The starting design is a 72-residue minibinder that lays two helices against a largely helical face of RimM, a bacterial 16S rRNA processing protein. Its structures, like every change in binding described here, are computed predictions rather than observations.

The target: MLYFLPTPQQRKETLVEAIKLKRPVAIKAIVTEKFKSEASKEIQQALQNFDLALQQLEFQGKRALTDLDKNPDIPNKEQARQNLQMQIEQQRTQINAQKAELLQRLNMIAQLEMNSEFLQATVDNYVEVKVGDNLYEKMSNTEVVVKDGVVVEIRGQA

The starting binder: MSFEQLEERMKKMKKSFKKFLEKLFKLFKEFNDDDDDDLLELFKQSAEQAMQYLKKAFRTIFFLFFFFFFPQ

Predicted starting complex, target first:
Amino acid sequence: MLYFLPTPQQRKETLVEAIKLKRPVAIKAIVTEKFKSEASKEIQQALQNFDLALQQLEFQGKRALTDLDKNPDIPNKEQARQNLQMQIEQQRTQINAQKAELLQRLNMIAQLEMNSEFLQATVDNYVEVKVGDNLYEKMSNTEVVVKDGVVVEIRGQA
Amino acid sequence: MSFEQLEERMKKMKKSFKKFLEKLFKLFKEFNDDDDDDLLELFKQSAEQAMQYLKKAFRTIFFLFFFFFFPQ
């Protein structure tokens, strides 16, 4: 015997006629020459700014190591030097990891097929769910398709 | 990756980098003669510039995310 026994949701929460629920919405971009060109340009700018931050980190880190080496009063100088070097490396590694992600994205954008749909992101949309609604229909997948910044199609319920 | 996850990662990296640059500035002050105000100011400006480059890089990443949602 098969039956659904919805647990009687007792009390407390049933005095409202509507609630807002989160629904994911896919944002898909149509791949155009403008899309590729603008995305690639912005990624290259971010890479350049990370490189400039790294240059400053290397200058300041090297100066700090040099100043530390010249100071005769540092207890456990070799340990302090190694700790400073490790901290410089930690910051370098974090920035380089971001650069690696951007480089991977730059290569992926170059390989995108023209006029294909590229999933840029998923965002949350809040939909009102009222007594009487079909919940399955309200919570169905929704996609927003954009072309050069203009919404050209909405799939599913808005 | 969600927008919220991107924001949190950017915030953590900026905080860590700023904190480390502040440590380097403190070490510079401790290890050098305090009577060279021009050199101290130059090092401070270099640290501020490093933070600005990092902020610009993250603003661009944030703009890429925003641009493809709200292209205005």
């Amino acid at each position: 015997m098969l039956y659904f026994l919805p647990t009687p949701q007792q009390r407390k929460e049933t005095l409202v006629e509507a609630i807002k629920l989160k629904r994911p919405v896919a944002i898909k971009a149509i791949v155009t020459e403008k899309f590729k060109s603008e995305a690639s340009k912005e990624i290259q700018q971010a890479l350049q700014n990370f490189d400039l931050a790294l240059q400053q980190l290397e200058f300041q880190g090297k100066r700090a190591l040099t100043d530390l080496d010249k100071n005769p009063d540092i207890p456990n100088k070799e340990q302090a030097r190694q700790n400073l070097q490790m901290q410089i490396e930690q910051q370098r590694t974090q920035i380089n990891a971001q650069k690696a992600e951007l480089l991977q994205r730059l290569n992926m954008i170059a390989q995108l097929e023209m006029n294909s749909e590229f999933l840029q992101a998923t965002v949350d949309n809040y939909v009102e769910v009222k007594v009487g609604d079909n919940l399955y229909e309200k919570m169905s997948n929704t996609e927003v398709v954009v072309k050069d910044g203009v919404v050209v199609e909405i799939r599913g319920q808005a | 990756m969600s927008f919220e996850q991107l924001e949190e990662r950017m915030k953590k990296m900026k905080k860590s980098f700023k904190k480390f640059l502040e440590k380097l500035f403190k070490l510079f002050k401790e290890f050098n003669d305090d009577d060279d105000d021009d050199l101290l100011e130059l090092f401070k400006q270099s640290a501020e510039q490093a933070m600005q480059y990092l902020k610009k890089a993250f603003r661009t990443i944030f703009f890429l995310f925003f641009f493809f949602f709200f292209p205005q």

The binder's first helix runs past the target's Leu57, Leu84, Gln91 and Ile95. Its second travels from the target's Gln60 past Phe50 to Glu42, and a phenylalanine-rich tail reaches the strand around the target's Gln120. Each variant is built on the best design so far, the parent, and compared with it.

Do R9K, F20A and F28Y weaken or strengthen the predicted grip? The binder's Arg9 forms a salt bridge with the target's Glu101, Phe20 lies among the target's Leu57, Leu84, Gln87, Ile88 and Gln91, and Phe28 rests on its Arg63.

Neither: the modelled grip is essentially unchanged, and the parent stays. The salt bridge goes and Ala20 reaches only Gln91, but Tyr28 adds a hydrogen bond to Arg63 and the binder's Leu21 settles onto Leu57. These gains may offset the losses.

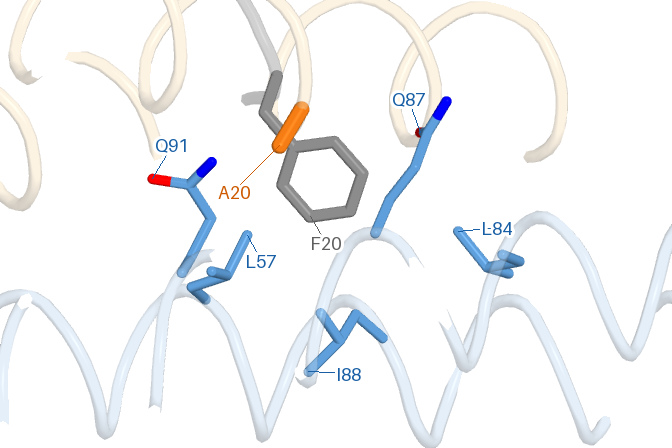
F20A beside the target's Leu57, Leu84, Ile88 and Gln91, with the old side chain gray, the new one orange and target residues blue. Throughout, dashed lines are the polar contacts of just the one model drawn; a bond that most other predictions lack is treated as absent in the text.

Do F58Y, T60S, I61V and F68Y make for a weaker predicted binder? On the second helix, Phe58 touches the target's Phe50, Thr60 its Glu42 and Ala46, and Ile61 its Phe50 and Leu102. In the tail, Phe68 meets the target's Phe35, Ala39 and Gln120.

No, a stronger one in the model, and this becomes the parent. Ser60 and Tyr68 hydrogen-bond to the target's Glu42 and Glu38 respectively, Tyr58 extends to its Gln98, and Val61 keeps the old packing. Hydroxyls plausibly suit the polar rim of this greasy patch, though no single mutation can take the credit.

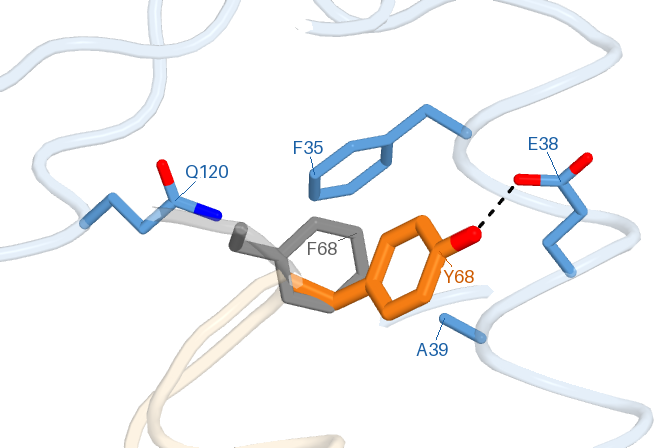
F68Y with the target's Phe35, Glu38, Ala39 and Gln120.

How does a variant with F20H, L21A and P71I fare? The binder's Phe20 sits by the target's Leu57, Leu84 and Ile88, Leu21 grazes its Gln60, and the backbone of Pro71 hydrogen-bonds to its Arg105.

It is predicted to fare far worse, and the model cannot place it reliably. Since alanine was tolerated at position 20, a polar histidine among hydrocarbon side chains is a likelier problem than the loss of phenylalanine. Shortening Leu21 or replacing the proline could also contribute.

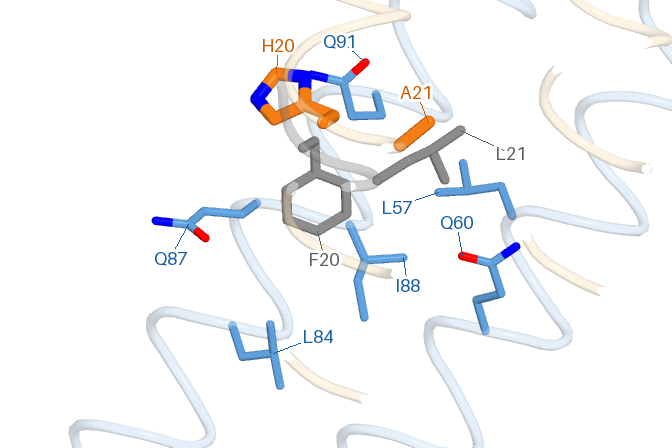
F20H and L21A overlaid on the parent's pose, near the target's Leu57, Gln60, Leu84 and Ile88.

Would F17Y, L54F and K56G count as affinity-maturing in the model? The binder's Phe17 contacts the target's Leu57 and Ile95, Leu54 its Phe50 and Ile95, and Lys56 its Asn49.

No, predicted affinity erodes. Tyr17 finds a hydrogen bond to the target's Gln60 and Phe54 adds contact with its Ala53, but the binder shifts, and its Phe20 and Leu27 leave the target's Leu84. Extra bulk around Ile95 may force that move, while glycine probably loosens the helix.

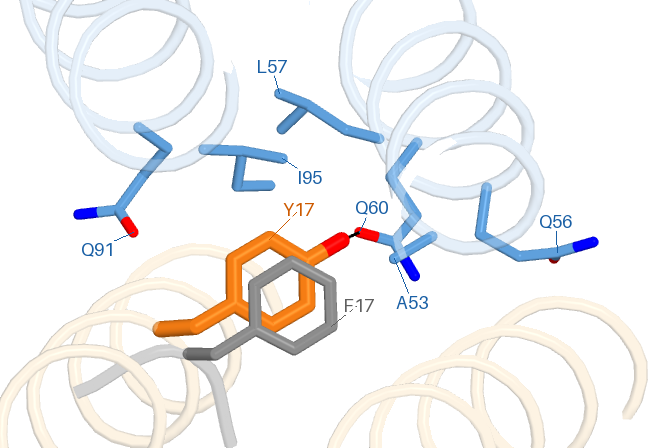
F17Y with the target's Leu57, Gln60, Gln91 and Ile95.

Does predicted binding survive F20D, S60I and Y68D intact? The binder's Phe20 covers the hydrophobic patch around the target's Ile88, while Ser60 and Tyr68 hydrogen-bond to its Glu42 and Glu38.

No, it weakens sharply, leaving no dependable pose. Aspartate would bring charge into a greasy site at position 20 and face a like charge at 68, and isoleucine cannot make serine's hydrogen bond. Any of these could be responsible.

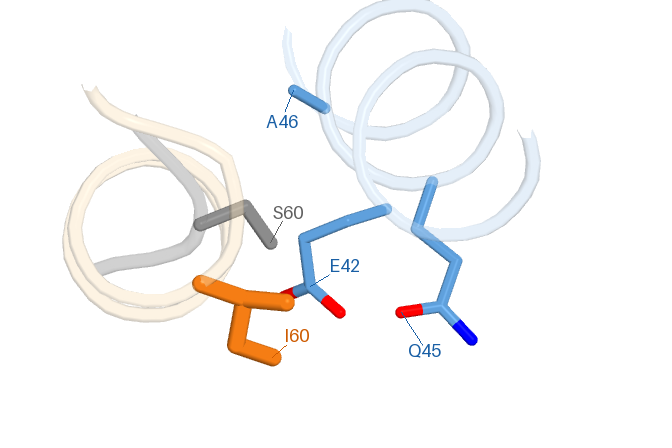
S60I overlaid on the parent's pose, beside the target's Glu42, Gln45 and Ala46.

Do M13K, F20L and Y53N loosen or tighten the modelled grip? The binder's Met13 leans on the target's Gln94, Phe20 occupies the Leu57 and Ile88 patch, and Tyr53 lies over the target's Leu52, Ala53 and Gln56.

They tighten it, by prediction, and this variant is the new parent. Leu20 keeps Leu57, Gln87 and Ile88, Asn53 hydrogen-bonds to Gln56, and Lys13 only skims the surface. The binder's Phe17, Leu21 and Leu24 gain contact with the target's Ala53, Leu57 and Gly61 respectively. Smaller side chains may let the helices nestle closer, even though the Arg9 salt bridge is lost.

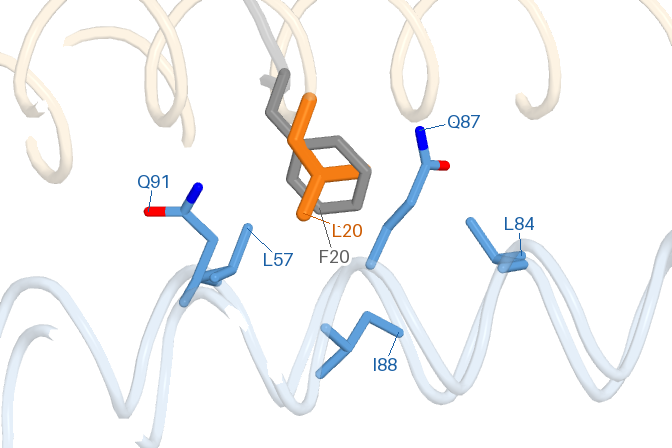
F20L with the target's Leu57, Leu84, Gln87, Ile88 and Gln91.

Is the binder expected to be weaker with F17Y, L54A, F65M and F70M? Its Phe17 and Leu54 both press on the target's Ala53 and Ile95, with Phe17 also reaching Leu57 and Gln91, and Leu54 reaching Phe50. The binder's Phe65 has no consistent partner, and Phe70 rests on the target's Arg105.

Yes, much weaker in the prediction. Tyr17 hydrogen-bonds to the backbone of Ala53 but loses Leu57, and Ala54 and both methionines hardly reach the target. Thinner packing at the center is the likely cost.

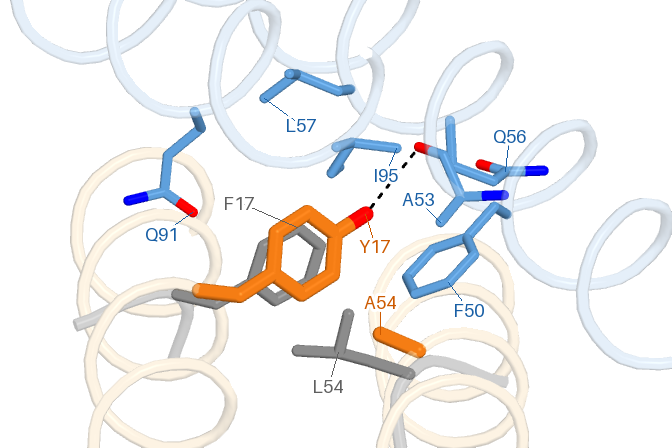
F17Y and L54A with the target's Phe50, Ala53, Leu57 and Ile95.

How do S16A, S46E and F63R compare with the parent? The binder's Ser16 and Ser46 hydrogen-bond to the target's Gln91 and Gln60, and Phe63 lies against its Glu42.

The predictions are about equal, so the parent is kept. Both serine hydrogen bonds disappear, while Arg63 of the binder forms a salt bridge with Glu42. Either the changes cancel or these polar contacts are worth little.

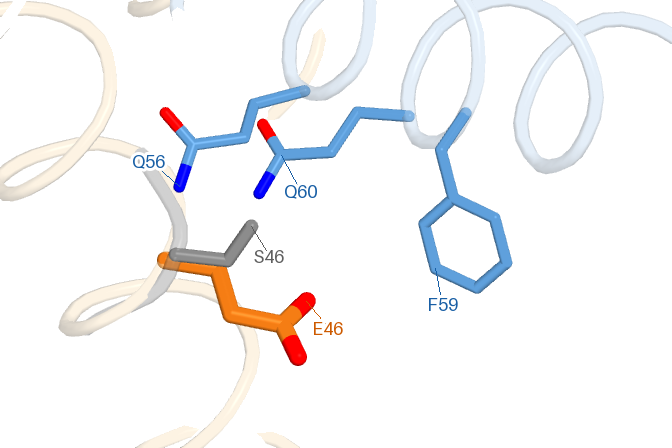
S46E with the target's Gln56, Phe59 and Gln60.

Would K23L, L24I and F31V mature the computed affinity? The binder's Lys23 hydrogen-bonds to the target's Gln87, Leu24 touches its Gln60, Gly61 and Leu84, and Phe31 spans its Asp67, Leu68, Asn71 and Ile74.

No, predicted affinity stays flat, and nothing is carried forward. Ile24 keeps leucine's partners, Leu23 gives up the hydrogen bond, and Val31 holds only Asp67 and Asn71. This end of the first helix seems forgiving.

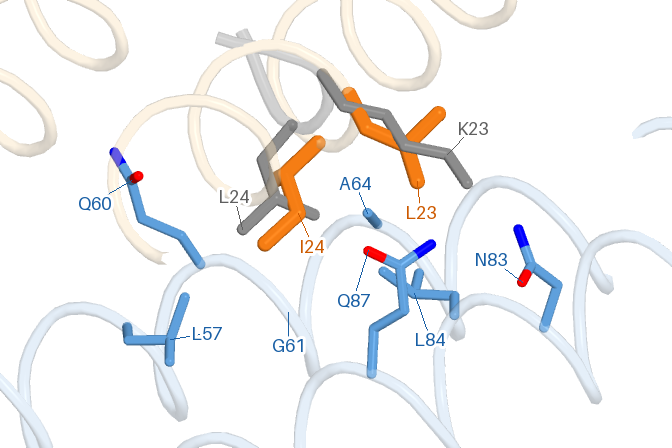
L24I and K23L with the target's Gln60, Gly61, Leu84 and Gln87.

Does modelled binding come through L20H, L21Q and L24V intact? Together these binder leucines cover the target's Leu57, Gly61, Leu84 and Ile88.

No, it is predicted to fall steeply, with no convincing placement. Two leucines turn polar and the third shrinks, which probably strips the helix of much of its hydrophobic face.

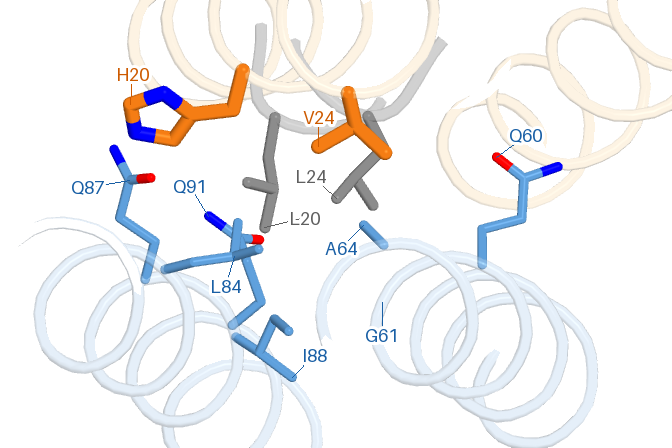
L20H and L24V overlaid on the parent's pose, near the target's Gly61, Leu84, Gln87 and Ile88.

Do Q49N, L54N and F67T weaken or strengthen the computed hold? The binder's Gln49 touches the target's Gln56, Leu54 sits against its Phe50, Ala53 and Ile95, and the backbone of Phe67 hydrogen-bonds to its Gln120.

They weaken it greatly in the model, which settles on no trustworthy pose. Asn54 is the main suspect, since it would bury an amide among nonpolar neighbors with little to pair with.

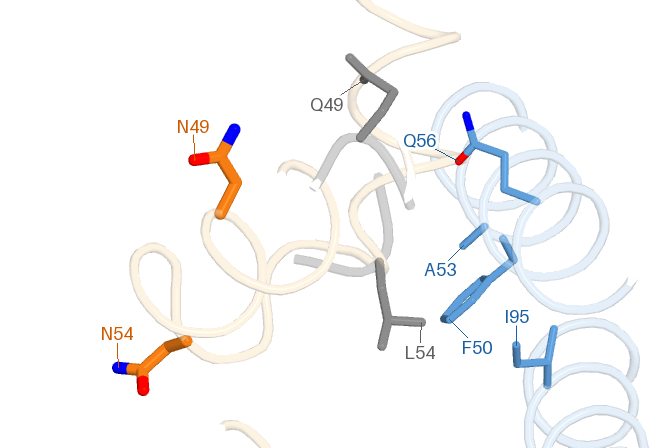
L54N and Q49N overlaid on the parent's pose, with the target's Phe50, Ala53, Gln56 and Ile95.

Do F17W, N53K, K56L and A57S give a weaker predicted binder? The binder's Phe17 lies between the target's Leu57 and Ile95, Asn53 hydrogen-bonds to its Gln56, Lys56 brushes its Asn49, and Ala57 fits against its Asn49 and Phe50.

Yes, far weaker by prediction, and the binding mode becomes uncertain. Tryptophan may be too large for position 17, lysine may not reproduce asparagine's hydrogen bond, and serine adds polarity beside Phe50. Their effects cannot be separated.

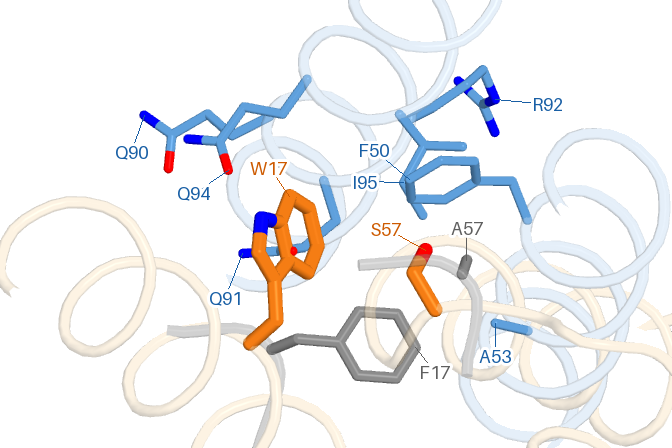
F17W and A57S overlaid on the parent's pose, with the target's Phe50, Ala53, Gln91 and Ile95.

How does the combination of F17Y, L20D, K23Y and F63Y fare? The binder's Phe17 and Leu20 share the target's Leu57, Lys23 hydrogen-bonds to its Gln87, and Phe63 contacts its Glu42.

Much worse, according to the model, which cannot dock it with confidence. Positions 23 and 63 have accepted other changes, so suspicion falls on Tyr17 and Asp20, which put a hydroxyl and a charge into the hydrophobic center.

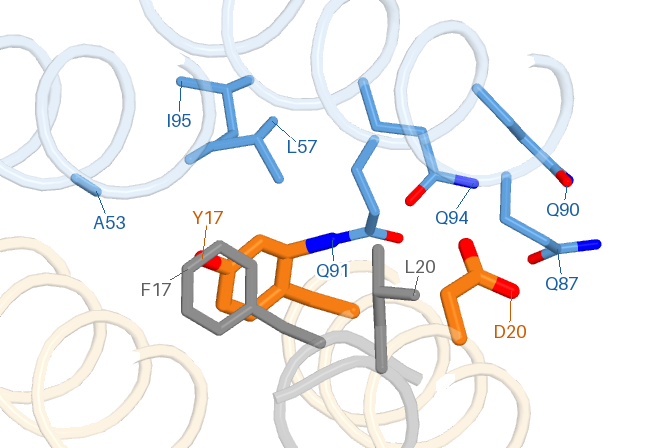
F17Y and L20D with the target's Leu57, Gln87, Gln91 and Ile95.

Would L21V, K23E, K56P and A57P improve predicted affinity? The binder's Leu21 touches the target's Leu57 and Lys23 its Gln87, while Lys56 and Ala57 face its Asn49 from the middle of the second helix.

No, computed affinity drops severely, and no clear pose emerges. Proline cannot donate a backbone hydrogen bond, so two in a row probably break the helix where it crosses the target's Phe50.

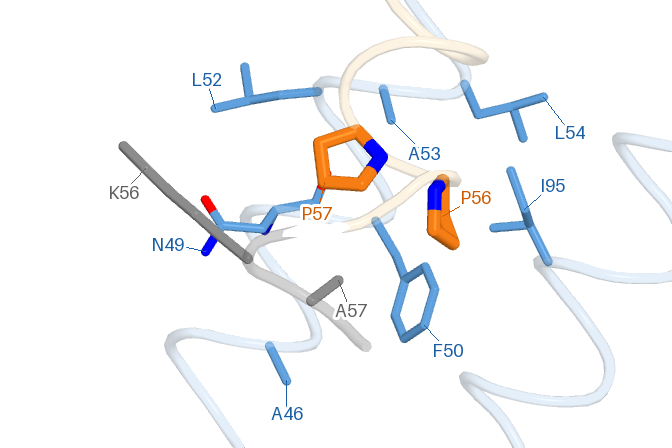
A57P and K56P overlaid on the parent's pose, near the target's Ala46, Asn49, Phe50 and Ala53.

Is predicted binding intact after L24I, F31N, F65H and F67N? The binder's Leu24 meets the target's Gln60, Gly61 and Leu84, and Phe31 its Asp67, Leu68, Asn71 and Ile74. Phe65 has no regular contact, and Phe67 binds the target's Gln120 through its backbone.

Yes, it is modelled as about the same, and the parent stands. Ile24 trades Gly61 for the target's Ala64, Asn31 hydrogen-bonds to Asn71, His65 stays unengaged, and Asn67 keeps the backbone bond. These three phenylalanine rings appear dispensable.

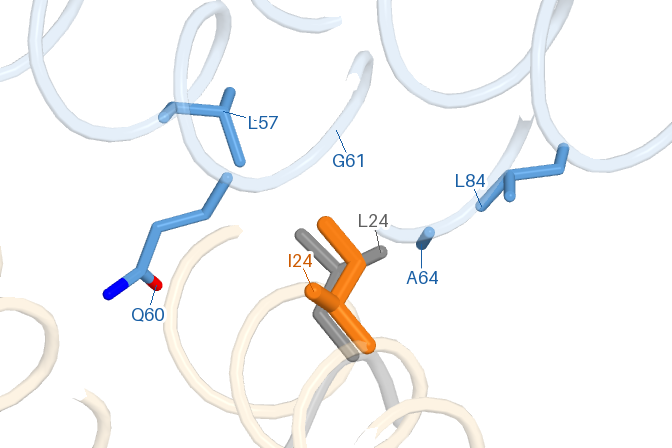
L24I with the target's Gln60, Gly61, Ala64 and Leu84.

Do K23I, F31V and Q49N weaken or strengthen the expected grip? The binder's Lys23 bonds to the target's Gln87, Phe31 covers the stretch from its Asp67 to Ile74, and Gln49 rests on its Gln56.

Neither: the prediction hardly moves, and the parent remains. Ile23 and Asn49 make only glancing contact and Val31 keeps just Asp67, while the binder's Leu27 picks up the target's Ala64. Tolerance of Q49N here further implicates L54N in the earlier variant that carried both.

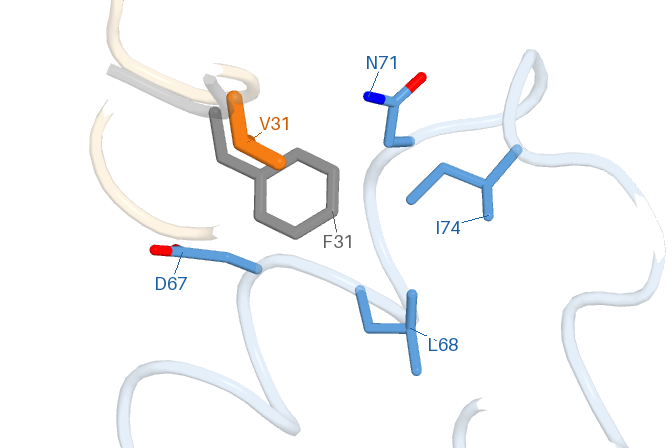
F31V with the target's Asp67, Leu68, Asn71 and Ile74.

Do Q49N, A57F, Y58F and F65Y make the modelled binder weaker? Its Gln49 touches the target's Gln56, Ala57 its Asn49 and Phe50, and Tyr58 its Phe50 and Gln98, while Phe65 lacks a steady partner.

Yes, predicted binding is far weaker, without a credible pose. Q49N was tolerated, as was histidine at 65, and the starting design had Phe58. That points to A57F, which probably wedges a ring into a space sized for a methyl group.

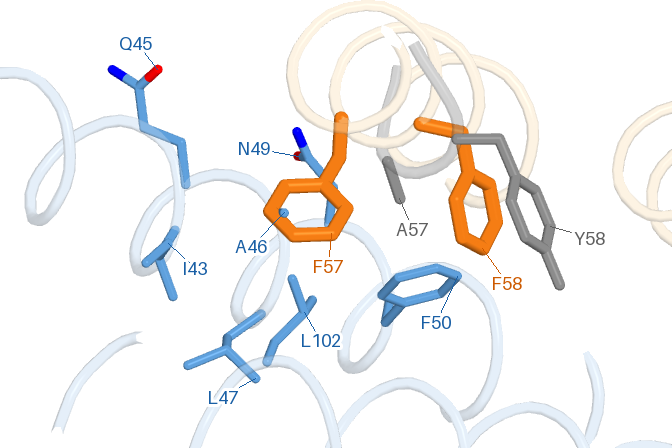
A57F and Y58F overlaid on the parent's pose, with the target's Ala46, Asn49, Phe50 and Leu102.

The best design overall carries F58Y, T60S, I61V and F68Y together with M13K, F20L and Y53N. It is predicted to bind better than the start, with a confidently modelled interface.

Its sequence: MSFEQLEERMKKKKKSFKKLLEKLFKLFKEFNDDDDDDLLELFKQSAEQAMQNLKKAYRSVFFLFFFYFFPQ

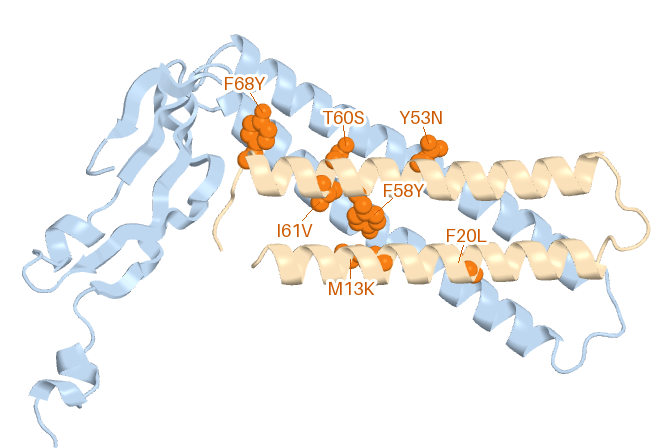
The final complex, with the target pale blue, the binder pale orange and side chains that differ from the start as orange spheres.

The predictions favor a snug hydrophobic center against the target's Phe50, Ala53, Leu57, Leu84, Ile88 and Ile95, though the evidence comes from grouped mutations. On the binder, that means phenylalanine at 17, leucine at 20, 21 and 54, leucine or isoleucine at 24, alanine at 57 and valine at 61. Around the rim they favor hydrogen-bonding side chains, such as Asn53 facing the target's Gln56 and Ser60 facing its Glu42, along with tyrosines at 58 and 68. Binder positions 23, 31, 49, 63, 65 and 67 look adaptable. The model argues against polar or charged residues at 20 and 54, larger side chains at 17 and 57, either shrinking or enlarging Leu54, and prolines within the second helix.